A minibinder against the helical face of a NifU domain protein

The starting design was a 94-residue minibinder that laid its first helix against a helical face of the target, a bacterial NIF system FeS cluster assembly NifU N-terminal domain-containing protein.

Target sequence: MSEEQVKTEEQIKQEMIDLLMEKITGGLSEKVIDYGNDPRNYGTLEKPDGYAKIKGPCGDTIEMFLKIRNDKIVDISYTTDGCITSHAAGSAATVMAKGQPVRECIKINQSSILEHLGGMPKDSEHCALLAAKTFHKALRDYAIGKKK

Starting design: GLTEDDYEDLKFYVKIFLLTAAEDDDDIDWDNYSKNYISYELDPDENVVTMFDGGAEFEFDGDDEDYTFDDAFFDFLDFYEENKDELLEILRQQ

Folding the sequences together gives this model.
């Protein structure tokens, strides 16, 4: 008899807990809920060294504001008109970037944002992509402005 | 001439520019974006950026005494604008 055909009492209990948590959370991870309800780095910055604003195909918009000194992100913020998952993604991208050397920020992409947040429902993963694209465009804006 | 920091800056800004260009392209597979990140190498001895394992090359004048990082980055932008359709087609095939 395989273990796949016989479940222990502990396995059944854990499955029931998982189903209840999914209903309560709407399938969102603890980090998505935390960042979405208590966003880190939400807002604008005056005279950013890098800026971008992207409206995604879903209709959500994310802005990113970077302040950079000695090739390090010394301050960063975002805004969004999106829902909890857009806030979580924007907030996560800023947390991951703040204090980092600009050269290390290439590691911040859709996949790493999702990993940081513990995943998202499939139909919400585009929020992490939007945050990543907006952040990358802000870095490009910084690069162009550094020339001037 | 370019310093070692200039080569590292050029390496990073070329990568960011190519990345954002790929992100704007509607025909690139977004589900595999992070897995299919643009490959490239900068050869400081030959002053060449080789992209896509040799599918495209950008040469710059890094040994010229008066040639600066700004010159290299501007020359890259001109190279990109002249070749972007070819570069994006290579990306779509990866």
């Amino acid at each position: 008899m395989s273990e796949e055909q016989v479940k222990t009492e502990e396995q059944i209990k854990q499955e029931m807990i998982d189903l209840l948590m999914e209903k309560i959370t709407g399938g969102l991870s603890e980090k998505v809920i935390d960042y979405g309800n208590d966003p880190r780095n939400y807002g604008t910055l005056e005279k950013p060294d890098g800026y971008a604003k992207i409206k995604g195909p879903c209709g959500d918009t994310i802005e990113m504001f970077l302040k950079i000194r000695n090739d390090k992100i010394v301050d960063i913020s975002y805004t969004t008109d999106g829902c909890i998952t857009s806030h979580a993604a924007g907030s996560a991208a800023t947390v991951m970037a703040k204090g980092q050397p600009v050269r290390e920020c290439i590691k911040i992409n859709q996949s790493s944002i999702l990993e940081h947040l513990g995943g998202m429902p499939k139909d919400s993963e585009h929020c992490a992509l939007l945050a990543a694209k907006t952040f990358h465009k802000a870095l490009r804006d910084y690069a162009i402005g550094k020339k001037k | 001439g370019l310093t070692e920091d200039d080569y590292e800056d050029l390496k990073f800004y070329v990568k960011i520019f190519l990345l954002t260009a790929a992100e704007d392209d509607d025909d690139i597979d977004w589900d595999n974006y992070s897995k299919n990140y643009i490959s490239y190498e900068l050869d400081p001895d030959e002053n060449v950026v080789t992209m896509f394992d040799g599918g495209a090359e950008f040469e710059f004048d890094g040994d010229d005494e008066d040639y600066t990082f700004d010159d290299a980055f501007f020359d890259f932008l001109d190279f990109y604008e002249e070749n972007k359709d070819e570069l994006l087609e290579i990306l779509r095939q990866q």

Along helix 1 of the binder, Phe12, Ile16 and Leu19 covered a largely nonpolar patch that included target Val102, Ile106, His136 and Leu139. Around it lay basic residues: binder Asp9 paired with target Arg103 and Lys146, and binder Asp24 with target Lys137. From helix 2, Trp30 reached target Leu129, while helix 3 rested against target Ala143 and Lys147. Throughout, residues numbered above 100 belong to the target, and all others named belong to the binder.

The structures and the effects on binding were all computed, and are best read as plausible estimates rather than measurements.

1. D70E lengthened a helix 3 aspartate that lay against target Lys147. With it introduced, predicted affinity fell below that of the starting design, which remained the working design. The variant could not be placed on the target with confidence. Since the charge was unchanged, side-chain length or geometry may have mattered.

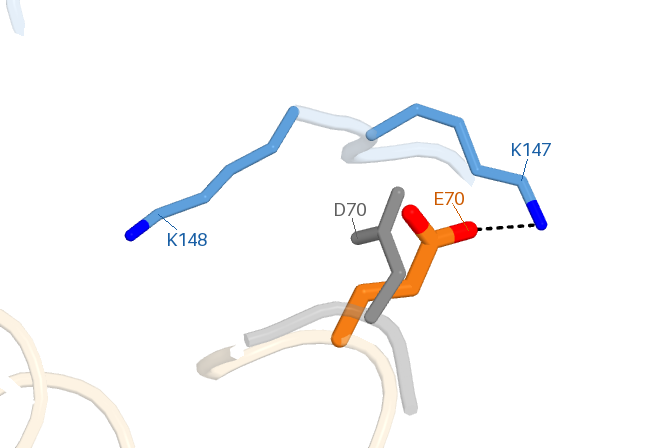
D70E beside target Lys147 and Lys148, with the old side chain in gray, the new one in orange and target residues in blue. In every panel, a dashed line is a polar contact in that particular model; a bond that most other predictions lack is treated as absent in the text.

2. D70W put a large aromatic ring in place of the same aspartate, next to target Lys147. Once it was made, the binder was expected to grip more loosely than the working design. No reliable pose emerged, and added bulk was apparently no replacement for the short acid.

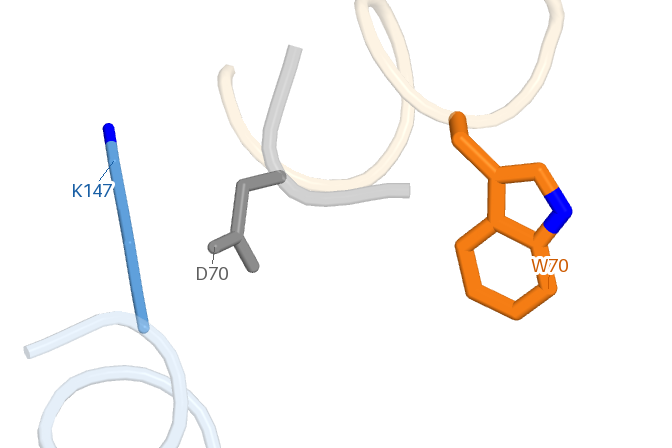
D70W, overlaid on the earlier design's pose, with target Lys147.

3. I16L moved the branch point of a helix 1 side chain that touched target Ile106 and Leu139. This variant was predicted to bind far more tightly, and became the working design. Leu16 kept those partners and also reached His136 and Arg140. Nearby, Phe12 gained contact with target Ile106, and Phe17 with Ile144. Tyr13 traded its packing against Tyr142 and Lys146 for a hydrogen bond to Lys146, and Asp9 lost its salt bridge to that lysine. Leucine branches farther from the backbone and suits a helix better, which probably let helix 1 seat more snugly.

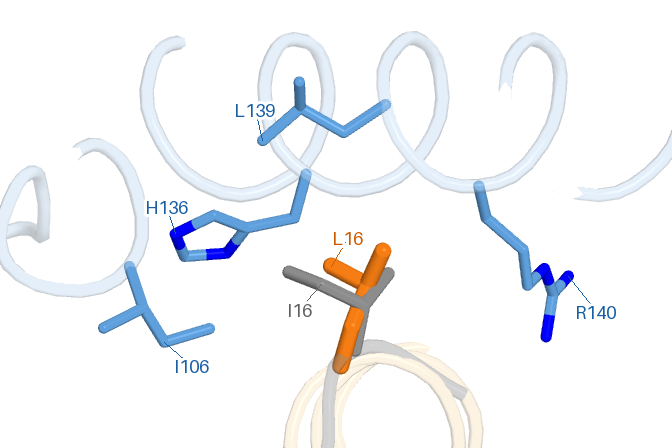
I16L among target Ile106, His136, Leu139 and Arg140.

4. D5E+Y13W+L16H+L19T altered much of helix 1. Asp5 had paired with target Arg103, Tyr13 had met Ala143 and Lys146, Leu16 had filled the central patch, and Leu19 had touched His136. Their combined effect on modelled binding was to weaken it greatly. No dependable pose remained. Polar groups at 16 and 19 plausibly suited the nonpolar patch poorly, though no single substitution could be blamed.

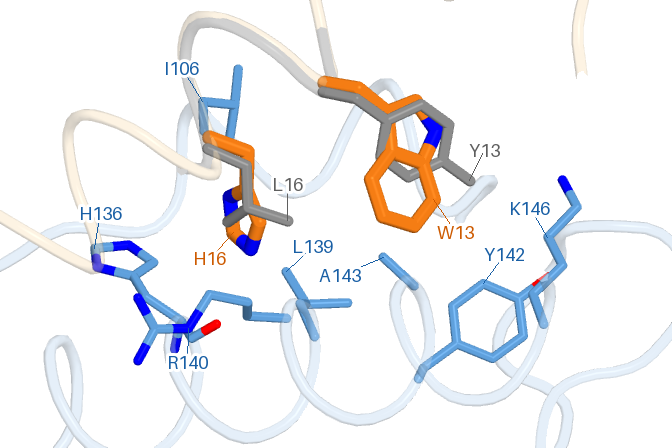
L16H and Y13W, overlaid on the earlier pose, with target Ile106, His136, Leu139, Arg140, Tyr142, Ala143 and Lys146.

5. A21G removed a helix 1 methyl group that only grazed target Arg140. With glycine introduced, computed affinity fell. The marginal contact persisted, but Leu19 and Glu23 both lost target His136, as Glu23 paired with Lys137 and Asp31 gained a hydrogen bond to the Gln110 backbone. Flexible glycine may have loosened the helix that positioned its neighbours.

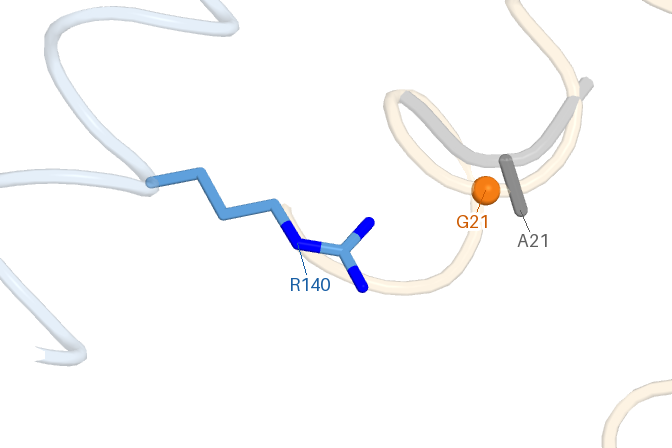
A21G beside target Arg140.

6. E23Y replaced a helix 1 glutamate that lay against target Lys133 and His136, with a backbone hydrogen bond to the former and a hydrogen bond to the latter. Once it was made, the predicted grip was about as tight as before, and the substitution was not kept. Tyr23 preserved the packing and the bond to His136, though not the backbone bond, suggesting that negative charge was dispensable here.

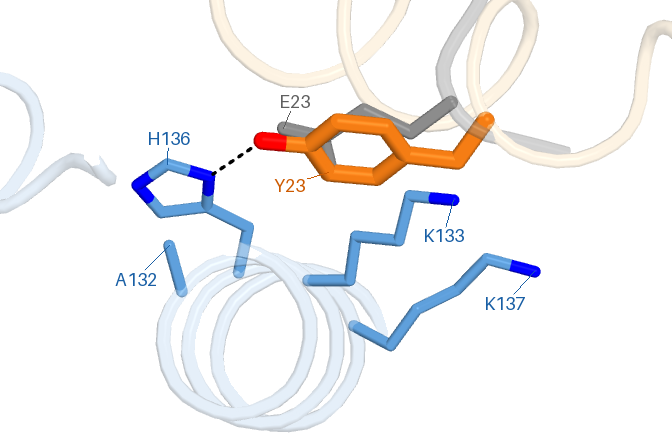
E23Y with target Ala132, Lys133, His136 and Lys137.

7. D5G+E8T+F17Y+E23R changed Asp5 and Glu8, both against target Arg103, along with Phe17, on Arg140, Ala143 and Ile144, and Glu23, on Lys133 and His136. The variant was predicted to bind far less tightly than the working design. Its position on the target was uncertain. Removing three acids and adding an arginine probably suited this basic surface badly, although the glycine and the new hydroxyl at 17 could also have contributed.

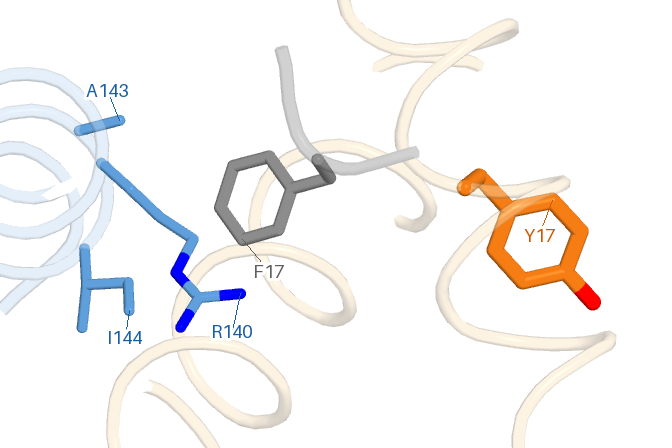
F17Y, overlaid on the earlier pose, with target Arg140, Ala143 and Ile144.

8. D5Q placed a neutral amide early in helix 1, where aspartate had held target Arg103 through a salt bridge and a backbone hydrogen bond. What this did to predicted binding was weaken it. Gln5 merely brushed the arginine, and the loss of those polar links was the likely cost.

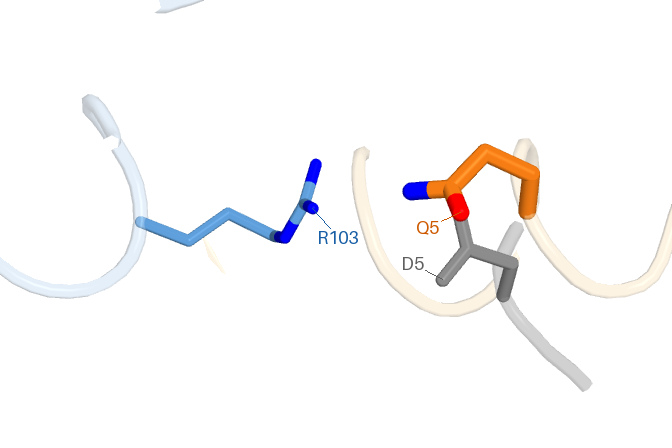
D5Q beside target Arg103.

9. F17E exchanged the helix 1 ring lying across target Arg140, Ala143 and Ile144 for an acid. With it introduced, modelled affinity dropped. Glu17 formed a salt bridge to Arg140 but let go of Ala143 and Ile144. Leu19 gained target Ile106, while Tyr13 and Thr20 lost their hydrogen bonds to Lys146 and Arg140. The new ion pair apparently did not repay these losses.

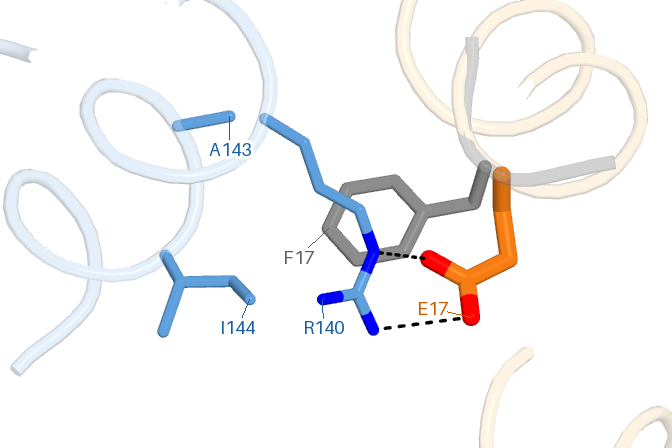
F17E with target Arg140, Ala143 and Ile144.

10. D70L made position 70 nonpolar, where the aspartate now only skimmed target Lys147. Once it was made, the binder was expected to hold far more loosely than the working design. No trustworthy pose was found. So faint a contact did not explain the result; the aspartate may have supported the binder's own helix or its general attraction to a basic surface.

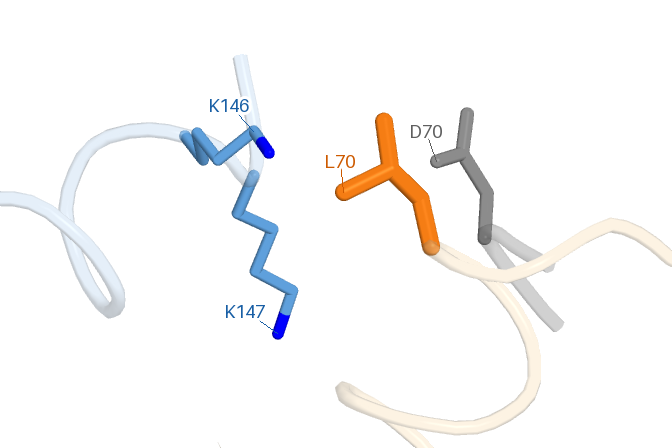
D70L near target Lys146 and Lys147.

11. T20Q lengthened a helix 1 residue that nestled among target His136, Lys137 and Arg140 and hydrogen-bonded to the arginine. The variant was computed to bind much less tightly than the working design. It could not be placed reliably, perhaps because glutamine was too long for a site that accommodated threonine's methyl and hydroxyl.

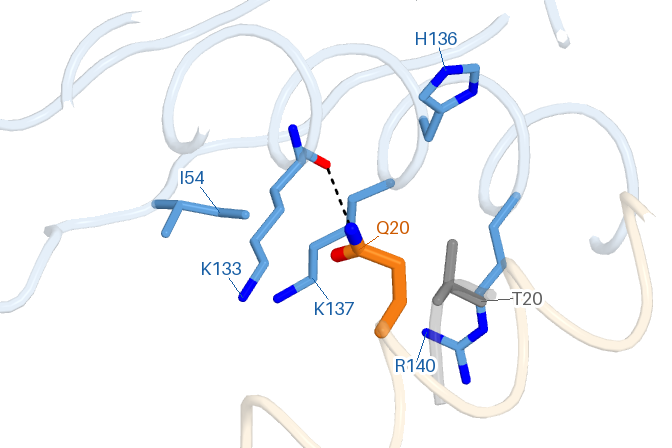
T20Q with target Ile54, Lys133, His136, Lys137 and Arg140.

12. A21L+N36T+Y40V+F74D was spread across the binder. Ala21 had grazed target Arg140, and Phe74 in helix 3 had leaned on Lys147, while Asn36 in a loop and Tyr40 in a strand had no lasting contact. Their joint effect was to strengthen predicted binding, and all four entered the working design. Asp74 formed a salt bridge with Lys147, Leu21 still only grazed Arg140, and Thr36 and Val40 found no steady partner. The ion pair was a plausible source of the gain, but effects on the binder's fold could not be separated from it.

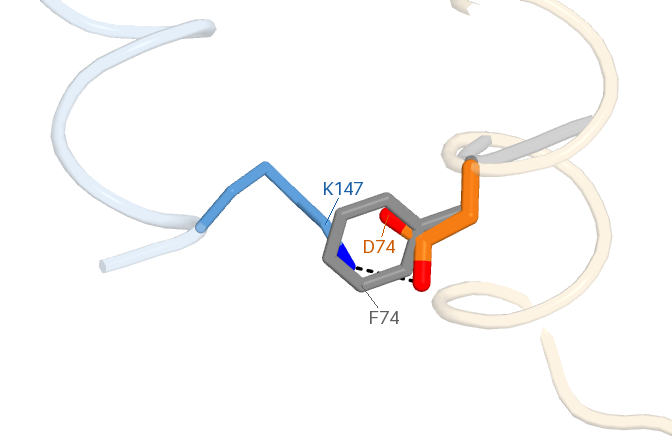
F74D beside target Lys147.

13. F17E was tried on the new working design, in which Phe17 touched target Arg140 and Ile144. With the acid introduced, predicted affinity fell steeply. This time there was no well-defined pose. As in trial 9, the position seemed to need nonpolar surface more than a charged partner for the arginine.

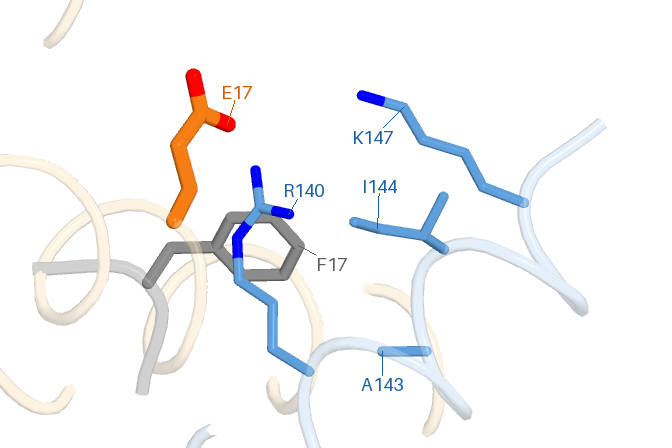
F17E with target Arg140, Ala143, Ile144 and Lys147.

14. E23Y also returned, with Glu23 now resting on target Lys133 and Lys137. Once it was made, the modelled grip roughly matched that of the working design, which was retained. Tyr23 lay against Lys133 and His136 and hydrogen-bonded to the histidine, while Asp5 lost its backbone hydrogen bond to target Arg103. Gains and losses appeared to balance.

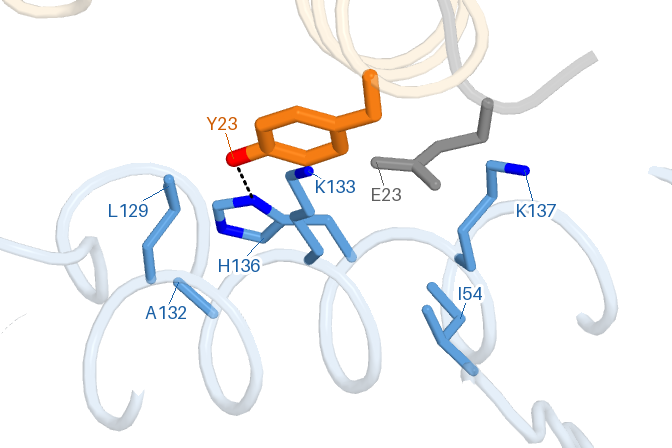
E23Y with target Ile54, Leu129, Ala132, Lys133, His136 and Lys137.

15. Y13E put an acid in place of the helix 1 tyrosine that covered target Ala143 and hydrogen-bonded to Lys146. This variant was predicted to bind far less tightly than the working design. Its placement was unresolved. The ring probably supplied packing that a carboxylate could not, even with a lysine close by.

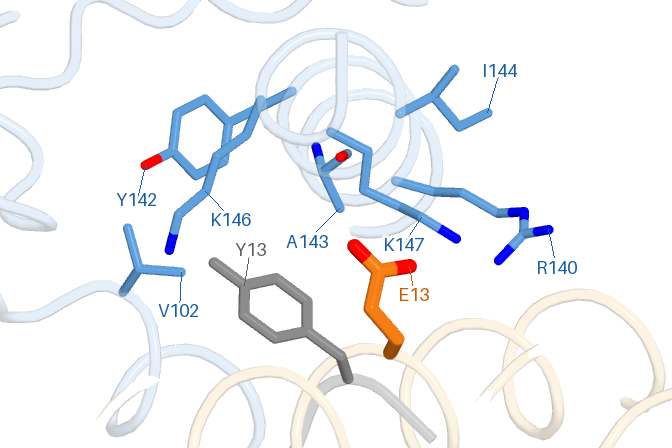
Y13E with target Val102, Arg140, Tyr142, Ala143, Ile144, Lys146 and Lys147.

16. D5L+D9P+E23D+F73L replaced Asp5 and Asp9, both paired with target Arg103, shortened Glu23 beside Lys133 and Lys137, and removed the Phe73 ring from Ala143 and Lys147. What the set did to computed binding was weaken it severely. No convincing pose resulted. The lost acids and a proline within helix 1 were likely causes, though their shares were unknown.

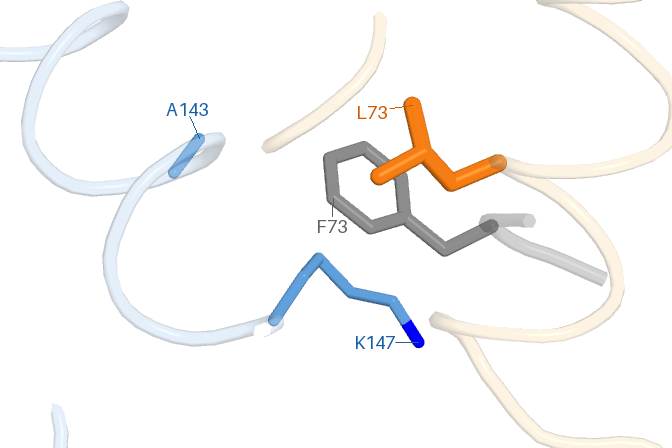
F73L, overlaid on the earlier pose, with target Ala143 and Lys147.

17. L19I rearranged a helix 1 side chain that at this stage touched target Ile106. With it introduced, predicted affinity rose, and the variant became the working design. Ile19 spanned Ile106 and His136, although Trp30 lost a contact with target Lys133. Branching nearer the backbone seemed to fit here, the reverse of the preference at position 16.

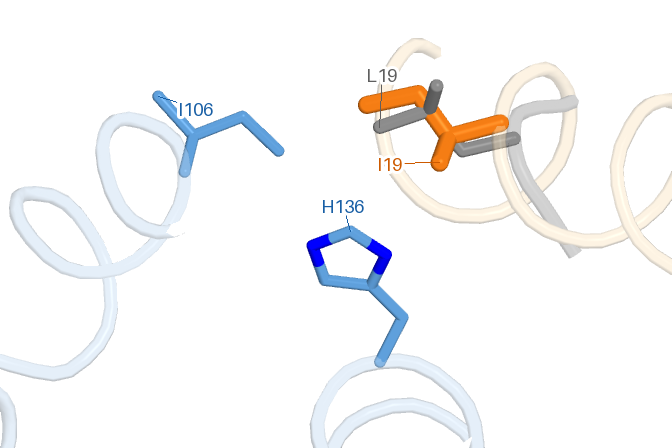
L19I with target Ile106 and His136.

18. D5W+F12Q+L16Q+F73L changed Asp5, paired with target Arg103; Phe12, on Val102, Arg103 and Ile106; Leu16, on His136, Leu139 and Arg140; and Phe73, on Ala143 and Lys147. Once these were made, the binder was expected to grip far more loosely than the working design. Its pose could not be established. Polar amides over the nonpolar patch were probably costly, but none of the changes was tested alone.

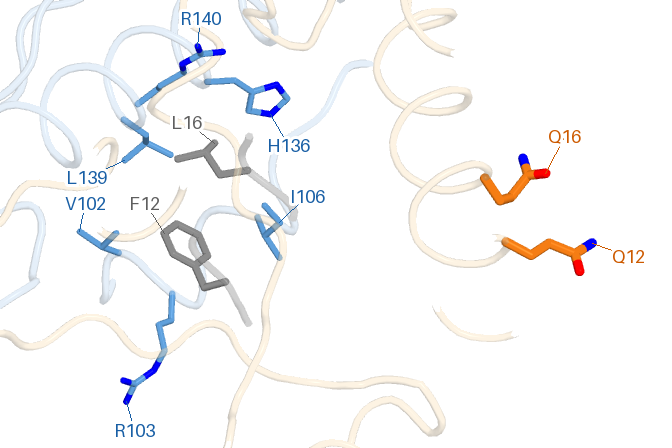
L16Q and F12Q, overlaid on the earlier pose, with target Val102, Arg103, Ile106, His136, Leu139 and Arg140.

The best design overall came from trial 17 and carried I16L+L19I+A21L+N36T+Y40V+F74D. It was predicted to bind far more tightly than the starting design, and its interface was modelled with confidence.

Final design: GLTEDDYEDLKFYVKLFLITLAEDDDDIDWDNYSKTYISVELDPDENVVTMFDGGAEFEFDGDDEDYTFDDAFDDFLDFYEENKDELLEILRQQ

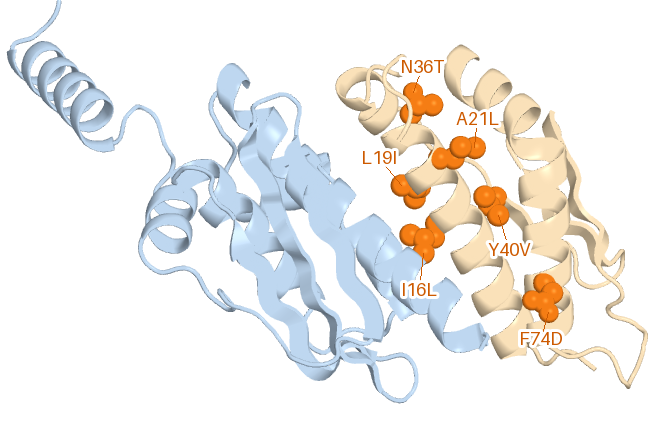
The whole final complex, with the target in pale blue, the binder in pale orange and the side chains that differ from the start as orange spheres.

Against this target, the predictions favored a helix with a closely fitted nonpolar centre: leucine at 16 against target His136, Leu139 and Arg140, and isoleucine at 19 against Ile106 and His136. At both positions, shape distinguished side chains of identical composition. Aromatic residues flanked them, with Phe12 on target Val102, Arg103 and Ile106, Tyr13 on Ala143, and Phe17 on Arg140 and Ile144, although Phe12 was never varied alone. At 20, compact threonine, hydrogen-bonded to Arg140, was preferred.

At the basic rim, the predictions favored short acids: Asp5 facing target Arg103, Asp70 near Lys147 and, as part of a combined change, Asp74 paired with that lysine. Asp9 and Asp24 supplied further salt bridges, while position 23 accepted glutamate or tyrosine. The changes to avoid, by these predictions, were acids in place of the rings at 13 and 17, glutamine at 5 or 20, glycine at 21, and glutamate, tryptophan or leucine at 70. Polar residues at 12, 16 and 19 also looked unfavorable, on the weaker evidence of combined substitutions.